The target is a TerB family tellurite resistance protein from Capnocytophaga, possibly just one domain of it. Its binding site is a mostly helical surface of mixed hydrophobic, polar and charged side chains.

Target sequence: MNKKFDELLLKTAFCCMASDGEIAQEEIDTIQKLCQREEMLKKMDFQNEIKRFVEEINKQGMQFIKNYLDELEKTSLTEQENINLLNIVFEVIFADGKVEYSEVKFFRNIRIRLSISDEVIEKNFANTPDLDIFLAKDIVDHLSVEKVTQQYFSSIEIPQFNLEEFKM

The starting design, an 84-residue minibinder: SEEEKNEELEKEIEEEYKTLKKEVEIAFERNAPDEELEELIRMAQSLIRLAASVGGDFDIQILDKLKELLFEIKMVLRRQRRAQ

The two are predicted to dock like this:
């Protein structure tokens, strides 16, 4: 069992939820359902883990998300693990039926740090709405990791989150 | 000088962005048809290509604003098509 990957998945879901500076109840519900449905996440204490992440992001602000992206970049993932991770990213992003531009930028920050090809993503996520926007296929520019990172973090503010507003 | 030419191009792109953004806002307010939104998408994409050619710190800031605008137009067009 890869408990480190399970923790990475839950942290990925949390960062996606927090990525636009707002947390919605639908996103919390979606992550909770993912924890109940996925064999690799069933053994995690969802409430305790989310509480801990909120406490950490409230203390660290954007640095929490930067540390997550650094961790992701340094973690070697199999192709199936990459696919599983991206599936969770899309499920959280689409949870409330609204896609925010900040979430698209956060997806790109995740994507550029993964060692998975666009071809594999396109094959596995062919039915994902507007996949071309997420993969930046609709524009022509040359993006380094530094530019992709700068575009996201320069436009986002992470507020203080209050879990008491949410039902878990 | 080349630096002065780049500064003039940057200012022109910024003004074109402001004009395009205003046109998009007006189009959203009057529920413009799909064809008008598609033209705005093409205009945004053209301006993105021009801004990307400038490079440096300018391309990071204005490209992000233009990409956000392009994203907004595409999301409105998608919602309109679903309602039809």
């Amino acid at each position: 069992m890869n408990k480190k990957f399970d923790e990475l998945l839950l942290k990925t879901a949390f960062c996606c939820m927090a990525s636009d500076g707002e947390i919605a109840q639908e996103e919390i519900d979606t992550i909770q359902k993912l924890c109940q449905r996925e064999e690799m996440l069933k053994k995690m204490d969802f409430q305790n883990e989310i509480k801990r992440f909120v406490e950490e992001i409230n203390k660290q602000g954007m640095q929490f998300i930067k540390n997550y992206l650094d961790e992701l970049e340094k973690t070697s993932l199999t192709e199936q693990e990459n696919i599983n991770l991206l599936n969770i990213v899309f499920e959280v992003i689409f949870a409330d039926g609204k896609v925010e531009y900040s979430e698209v930028k956060f997806f790109r920050n995740i994507r550029i740090r993964l060692s998975i090809s666009d071809e594999v993503i396109e094959k596995n996520f062919a039915n994902t709405p507007d996949l071309d926007i997420f993969l930046a296929k609709d524009i022509v520019d040359h993006l380094s990791v530094e530019k992709v990172t700068q575009q996201y973090f320069s436009s986002i503010e992470i507020p203080q989150f209050n879990l008491e507003e949410f039902k878990m | 000088s080349e630096e002065e030419k780049n500064e003039e191009l940057e200012k022109e792109i910024e003004e074109e962005y402001k004009t395009l953004k205003k046109e998009v806002e007006i189009a959203f307010e009057r529920n413009a048809p799909d064809e008008e939104l598609e033209e705005l998408i093409r205009m945004a994409q053209s301006l993105i290509r021009l801004a990307a050619s400038v490079g440096g710190d300018f391309d990071i800031q204005i490209l992000d604003k233009l990409k956000e605008l392009l994203f907004e137009i595409k999301m409105v067009l998608r919602r309109q098509r679903r309602a039809q």

All structures and binding effects here are inferred by computation, not observed in experiments. Swaps are always in the binder, and every residue numbered 99 or higher is the target's.

Q: In the starting design, Ala52 in helix 2 grazes target Val140 and Asp141, while Arg78 in helix 3 touches Pro129 and pairs with Asp130. What do A52H and R78K do?

A: Predicted affinity rises, and this design becomes the current lead. His52 hydrogen-bonds to Asp141, while Lys78 forms salt bridges with Asp130 and Asp132. Both plausibly suit this acidic stretch, but their contributions cannot be separated.

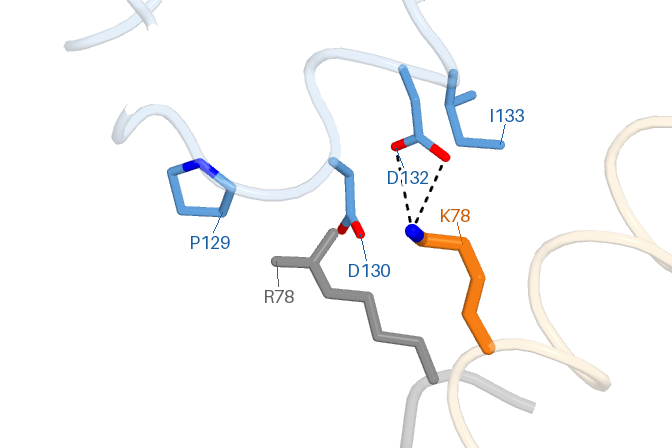
R78K near target Asp130, Asp132 and Ile133, with the old side chain gray, the new one orange and target residues blue. Each close-up shows one of several predicted models, with close polar atoms joined by dashes; the discussion ignores those that don't recur across predictions.

Q: Ile48 in helix 2 skims target Asp138. In helix 3, Glu68 rests on Tyr101, and Lys74 touches Ile133 and pairs with Asp138. How do I48A, E68W and K74L fare?

A: Predicted binding is much weaker, so the swaps are dropped. Ala48 has no lasting contact, Trp68 still rests on Tyr101, and Leu74 packs without a salt bridge. The contacts do not single out a cause.

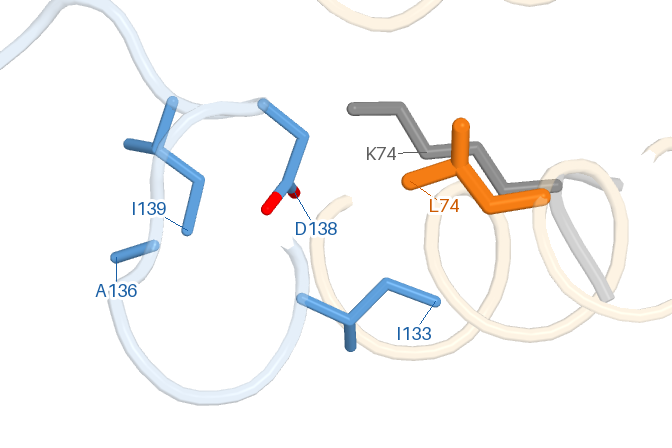
K74L near target Ile133, Asp138 and Ile139.

Q: Loop residue Gly56 has no steady partner. Lys67 in helix 3 touches target Tyr101 and pairs with Asp141, close to Arg108, while Lys74 pairs with Asp138. What follows from G56E, K67T and K74Q?

A: The result is a better predicted binder and becomes the current lead. Glu56 meets Lys147 through packing and a backbone hydrogen bond. Thr67 hydrogen-bonds to Tyr101 and Gln151 and touches Ile139, while Gln74 lies against Ile133. The new bonds, and less repulsion from Arg108, may outweigh the lost salt bridges.

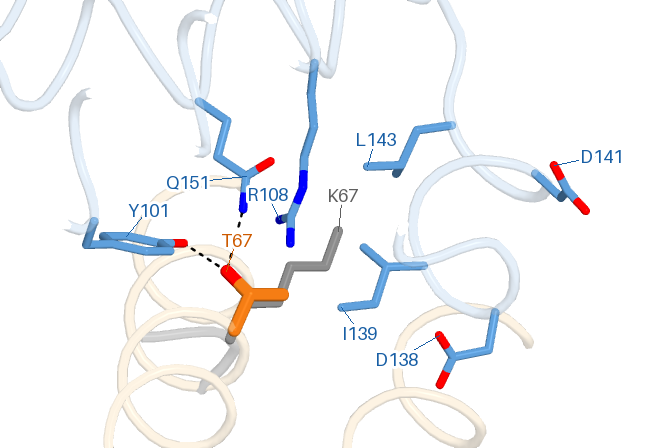
K67T near target Tyr101, Arg108, Ile139, Asp141 and Gln151.

Q: Loop residue Phe58 brushes target Lys147. In helix 3, Ile60 lies against Lys147, Gln150 and Gln151, and Leu63 grazes Leu143 and Gln151. What about F58Y, I60T and L63I?

A: Predicted affinity falls sharply, and the current lead stands. Thr60 retains only Lys147, Tyr58 and Ile63 offer little contact, and Thr67 loses its hydrogen bonds. A small polar residue probably covers Ile60's patch poorly.

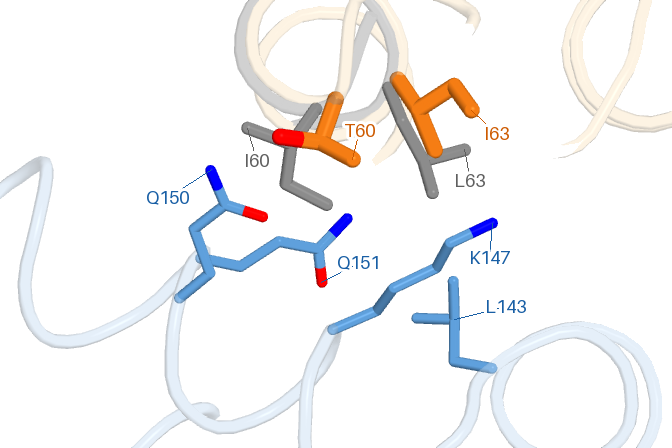
I60T and L63I near target Leu143, Lys147, Gln150 and Gln151.

Q: In helix 3, Asp64 hydrogen-bonds to target Tyr101 and Gln151 and pairs with Lys105, while Arg82 pairs with Asp130. What happens with D64A and R82K?

A: This step is predicted to be strongly deleterious and is discarded. Ala64 hardly reaches Gln151, and Lys82 has no stable partner. Alanine's methyl group cannot sustain the polar network, a likely cost alongside the lost Arg82 bridge.

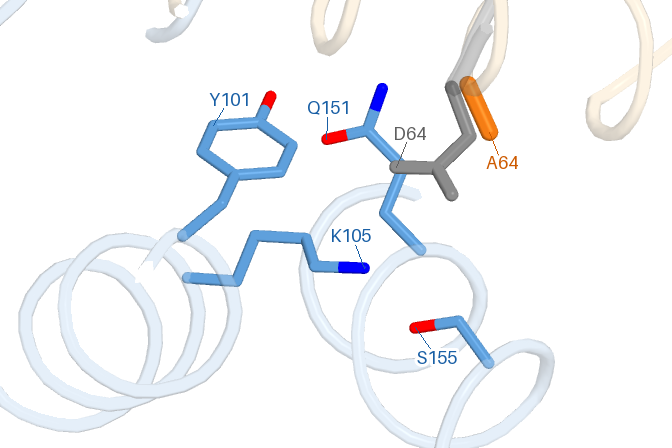
D64A near target Tyr101, Lys105 and Gln151.

Q: Tyr17 in helix 1 makes no lasting target contact, while Glu68 meets Tyr101 through packing and a backbone hydrogen bond. What do Y17F and E68K change?

A: The pair is predicted to be neutral and is not kept. Phe17 stays out of the interface, and Lys68 preserves both interactions, which apparently do not depend on its charge.

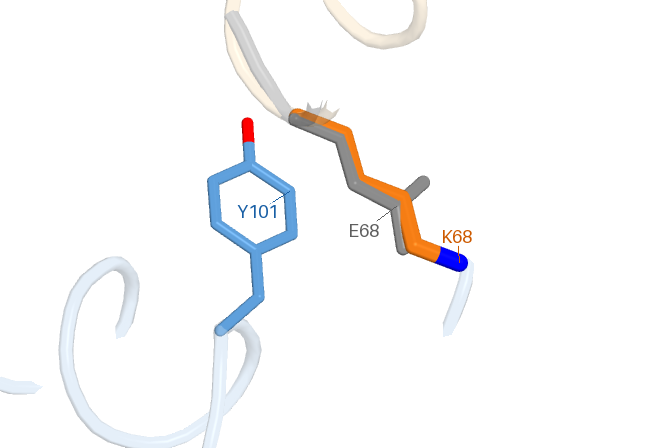
E68K beside target Tyr101.

Q: Ile48 now rests on target Ile139, which Leu70 in helix 3 only brushes, and Glu56 holds Lys147. How do I48F, E56M and L70D fare?

A: Predicted binding is weaker, leaving the current lead in place. Phe48 reaches Ile139, His142 and Leu143, but Met56 releases Lys147, and Asp70 sets a charge against hydrophobic Ile139. Either cost could outweigh the added packing.

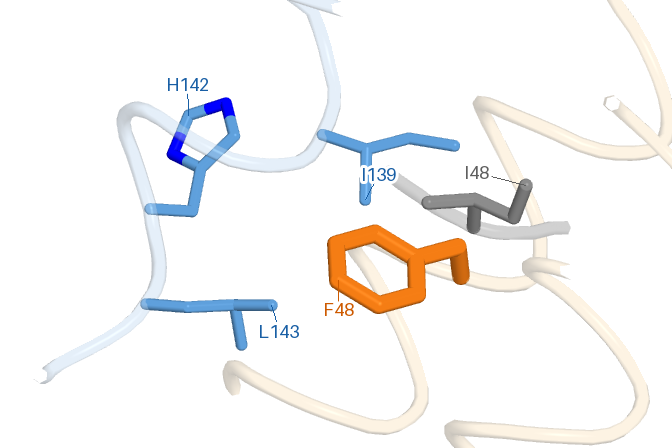
I48F near target Ile139, His142 and Leu143.

Q: Gln45 in helix 2 grazes target Asp138, Ile60 spans Lys147, Gln150 and Gln151, and Gln74 touches Ile133. What comes of Q45R, I60S and Q74L?

A: The variant is a poorer predicted binder and is set aside. Arg45 gains a salt bridge to Asp138, Ser60 hydrogen-bonds to Gln150, and Leu74 stays on Ile133. The new polar contacts may not repay the loss of isoleucine's packing.

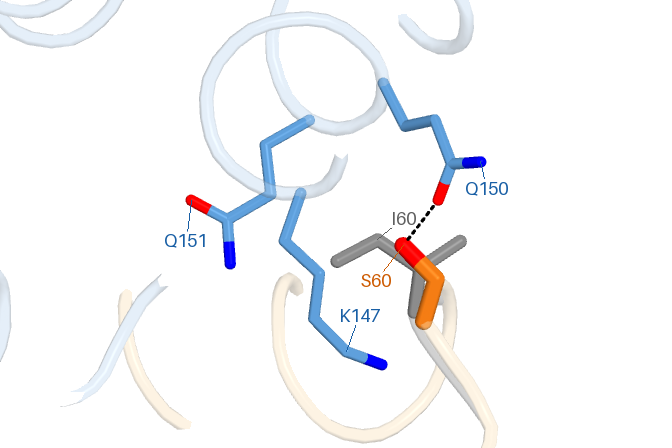
I60S near target Lys147, Gln150 and Gln151.

Q: In helix 2, Met43 has no regular target partner, and Ile48 leans on Ile139. What is the effect of M43Q and I48V?

A: Predicted affinity is about unchanged, so the current lead remains. Gln43 also lacks a partner, and the shorter Val48 only skims Ile139, suggesting that this packing contributes little.

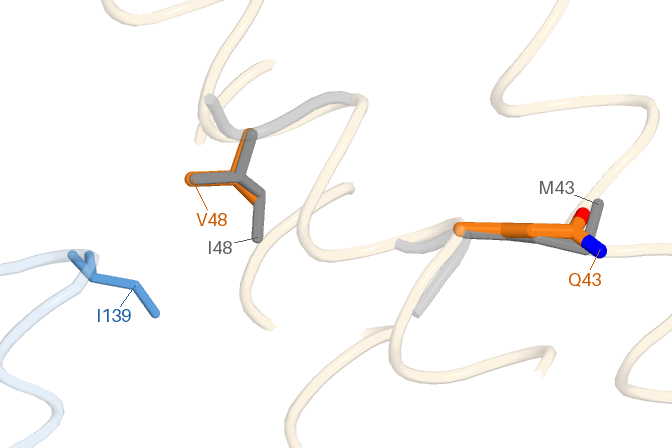
I48V and M43Q, shown with target Ile139.

Q: Glu56 holds target Lys147, and Asp64 links Tyr101, Lys105 and Gln151. Where do E56K and D64N take the design?

A: It is expected to be a weaker binder, and neither swap is kept. Lys56 scarcely meets the like-charged Lys147. Asn64 hydrogen-bonds to Gln151 and Ser154 but leaves Tyr101 and Lys105, perhaps because a neutral amide cannot form the salt bridge.

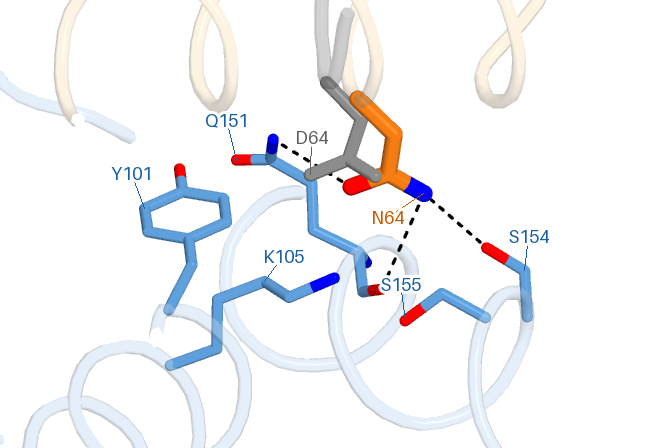
D64N near target Tyr101, Lys105, Gln151 and Ser154.

Q: His52 now lies against target His142 and Leu143, Glu68 touches Tyr101, and Lys78 contacts Asp130 and Ile133 while pairing with Asp132. What about H52E, E68Y and K78Q?

A: Predicted affinity falls, and the step is discarded. Glu52 and Tyr68 keep their predecessors' partners, but Gln78 makes only glancing contact. Removing a positive charge and adding a negative one probably suits this acidic region poorly.

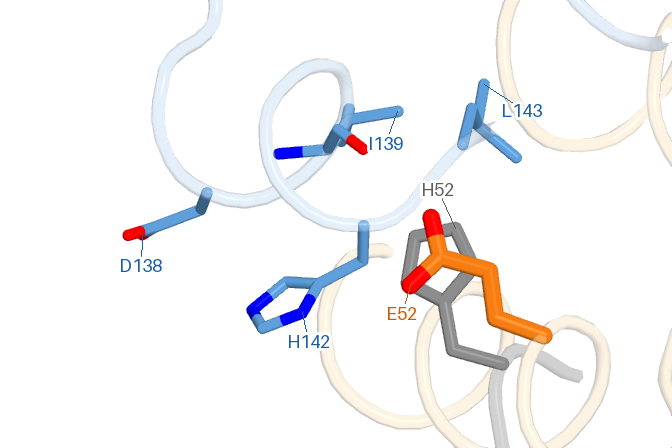
H52E near target Asp138, His142 and Leu143.

Q: Glu56 and Glu68 meet target Lys147 and Tyr101 respectively, through packing and backbone hydrogen bonds, while Leu70 brushes Ile139. What do E56D, E68D and L70V do?

A: Together they are predicted to be deleterious and are dropped. Asp56 keeps only its backbone bond, Asp68 only its packing, and Val70 has no steady contact. Each side chain is shorter, so small losses of reach may add up.

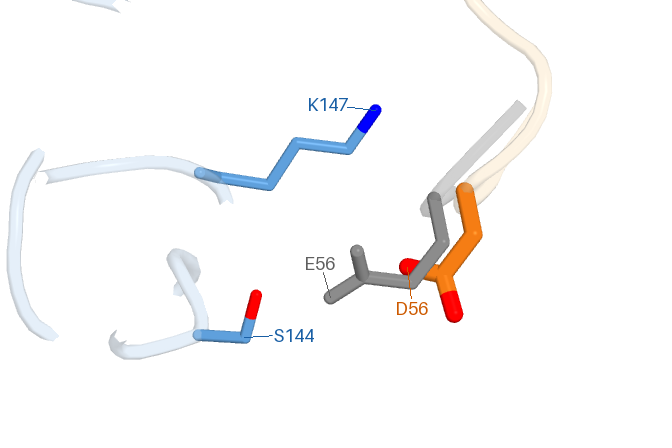
E56D near target Ser144 and Lys147.

Q: Gln45 skims target Asp138, Asp64 joins Tyr101, Lys105 and Gln151, and Glu68 rests on Tyr101. How do Q45E, D64E and E68G turn out?

A: Predicted binding is weaker, and the current lead holds. Glu45 finds no partner, Glu64 retains only Lys105, and Gly68 hardly meets Tyr101. Glutamate may be too long for position 64, and glycine may loosen the helix.

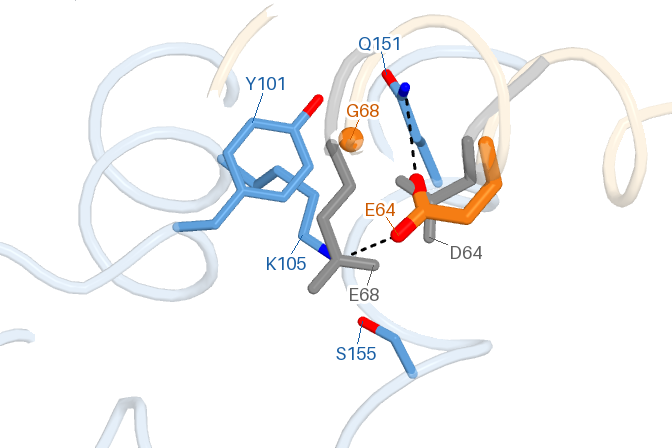
D64E and E68G near target Tyr101, Lys105 and Gln151.

Q: With Glu56 against target Lys147 and Asp64 bonded to Tyr101, Lys105 and Gln151, what follows from E56Y and D64E?

A: The design is a far poorer predicted binder and is not kept. Tyr56 preserves only the backbone bond. Glu64 holds Tyr101 and Lys105 but again misses Gln151, suggesting that charge alone is insufficient, though D64E is not tested by itself.

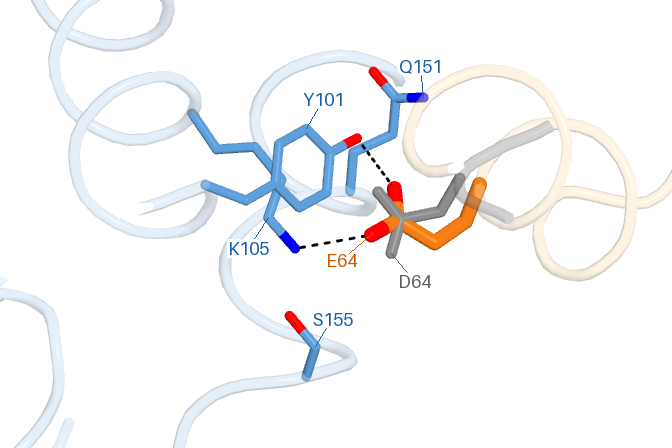
D64E near target Tyr101, Lys105 and Gln151.

Q: Phe71 in helix 3 nestles among target Val99, Glu100, Tyr101, Val104 and Ile133. His52 touches His142 and Leu143, and Ile60 covers Lys147, Gln150 and Gln151. What happens with H52W, I60H and F71M?

A: Predicted affinity falls steeply, so the current lead stays. Trp52 shifts to Val140 and Lys147, His60 touches Gln150 and hydrogen-bonds to Ser154, and Met71 loses Val99 and Glu100. A poorer fit at any of these positions could be responsible.

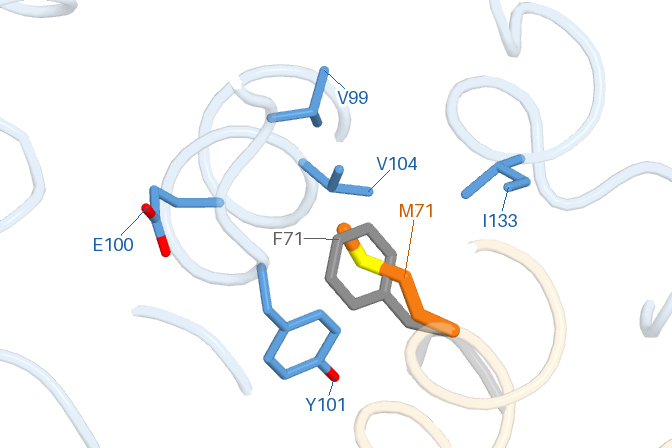
F71M among target Val99, Glu100, Tyr101, Val104 and Ile133.

Q: Phe71 occupies that same largely hydrophobic patch, and Arg82 pairs with target Asp130. What comes of F71L and R82Q?

A: The variant is expected to be a much weaker binder and is set aside. Like methionine, Leu71 misses Val99 and Glu100, and Gln82 loses the salt bridge. A broad aromatic ring probably fills the patch better, although the missing charge may also matter.

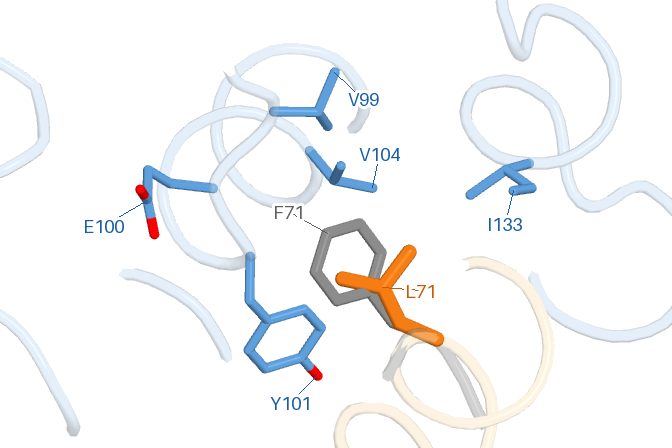
F71L among target Val99, Glu100, Tyr101, Val104 and Ile133.

The best design overall comes from the third step and carries A52H, G56E, K67T, K74Q and R78K. Its predicted binding is much stronger than the starting design's, and its interface is modelled with confidence.

Final sequence: SEEEKNEELEKEIEEEYKTLKKEVEIAFERNAPDEELEELIRMAQSLIRLAHSVGEDFDIQILDKLTELLFEIQMVLKRQRRAQ

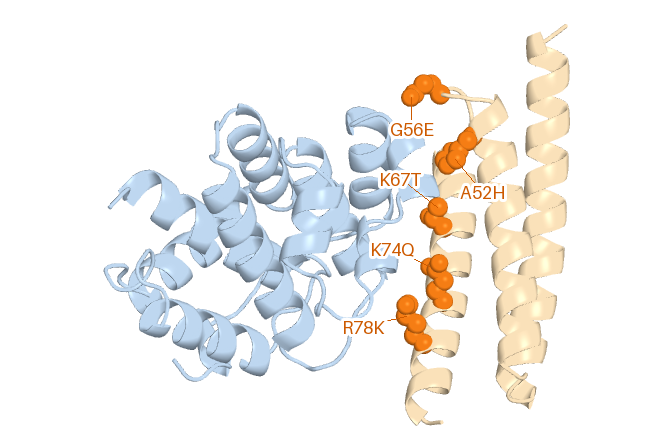
The final complex, with the target pale blue, the binder pale orange and side chains that differ from the start as orange spheres.

Because swaps always come in groups, the preferences of single positions are inferences. The predictions favor an interface carried by binder helix 3: a branched hydrophobic Ile60 against target Lys147, Gln150 and Gln151; a short, acidic Asp64 linking Tyr101, Lys105 and Gln151; a small, hydrogen-bonding Thr67; and an aromatic Phe71 between Val99, Val104 and Ile133. They also favor positive charges at binder positions 78 and 82, facing target Asp132 and Asp130, with His52 against Leu143 and Glu56 against Lys147.

The models tolerate valine at binder position 48 and lysine at 68. They disfavor designs that put polar residues at 60, alter the length or charge of Asp64, remove the ring at 71, or give up the salt bridges at 78 and 82.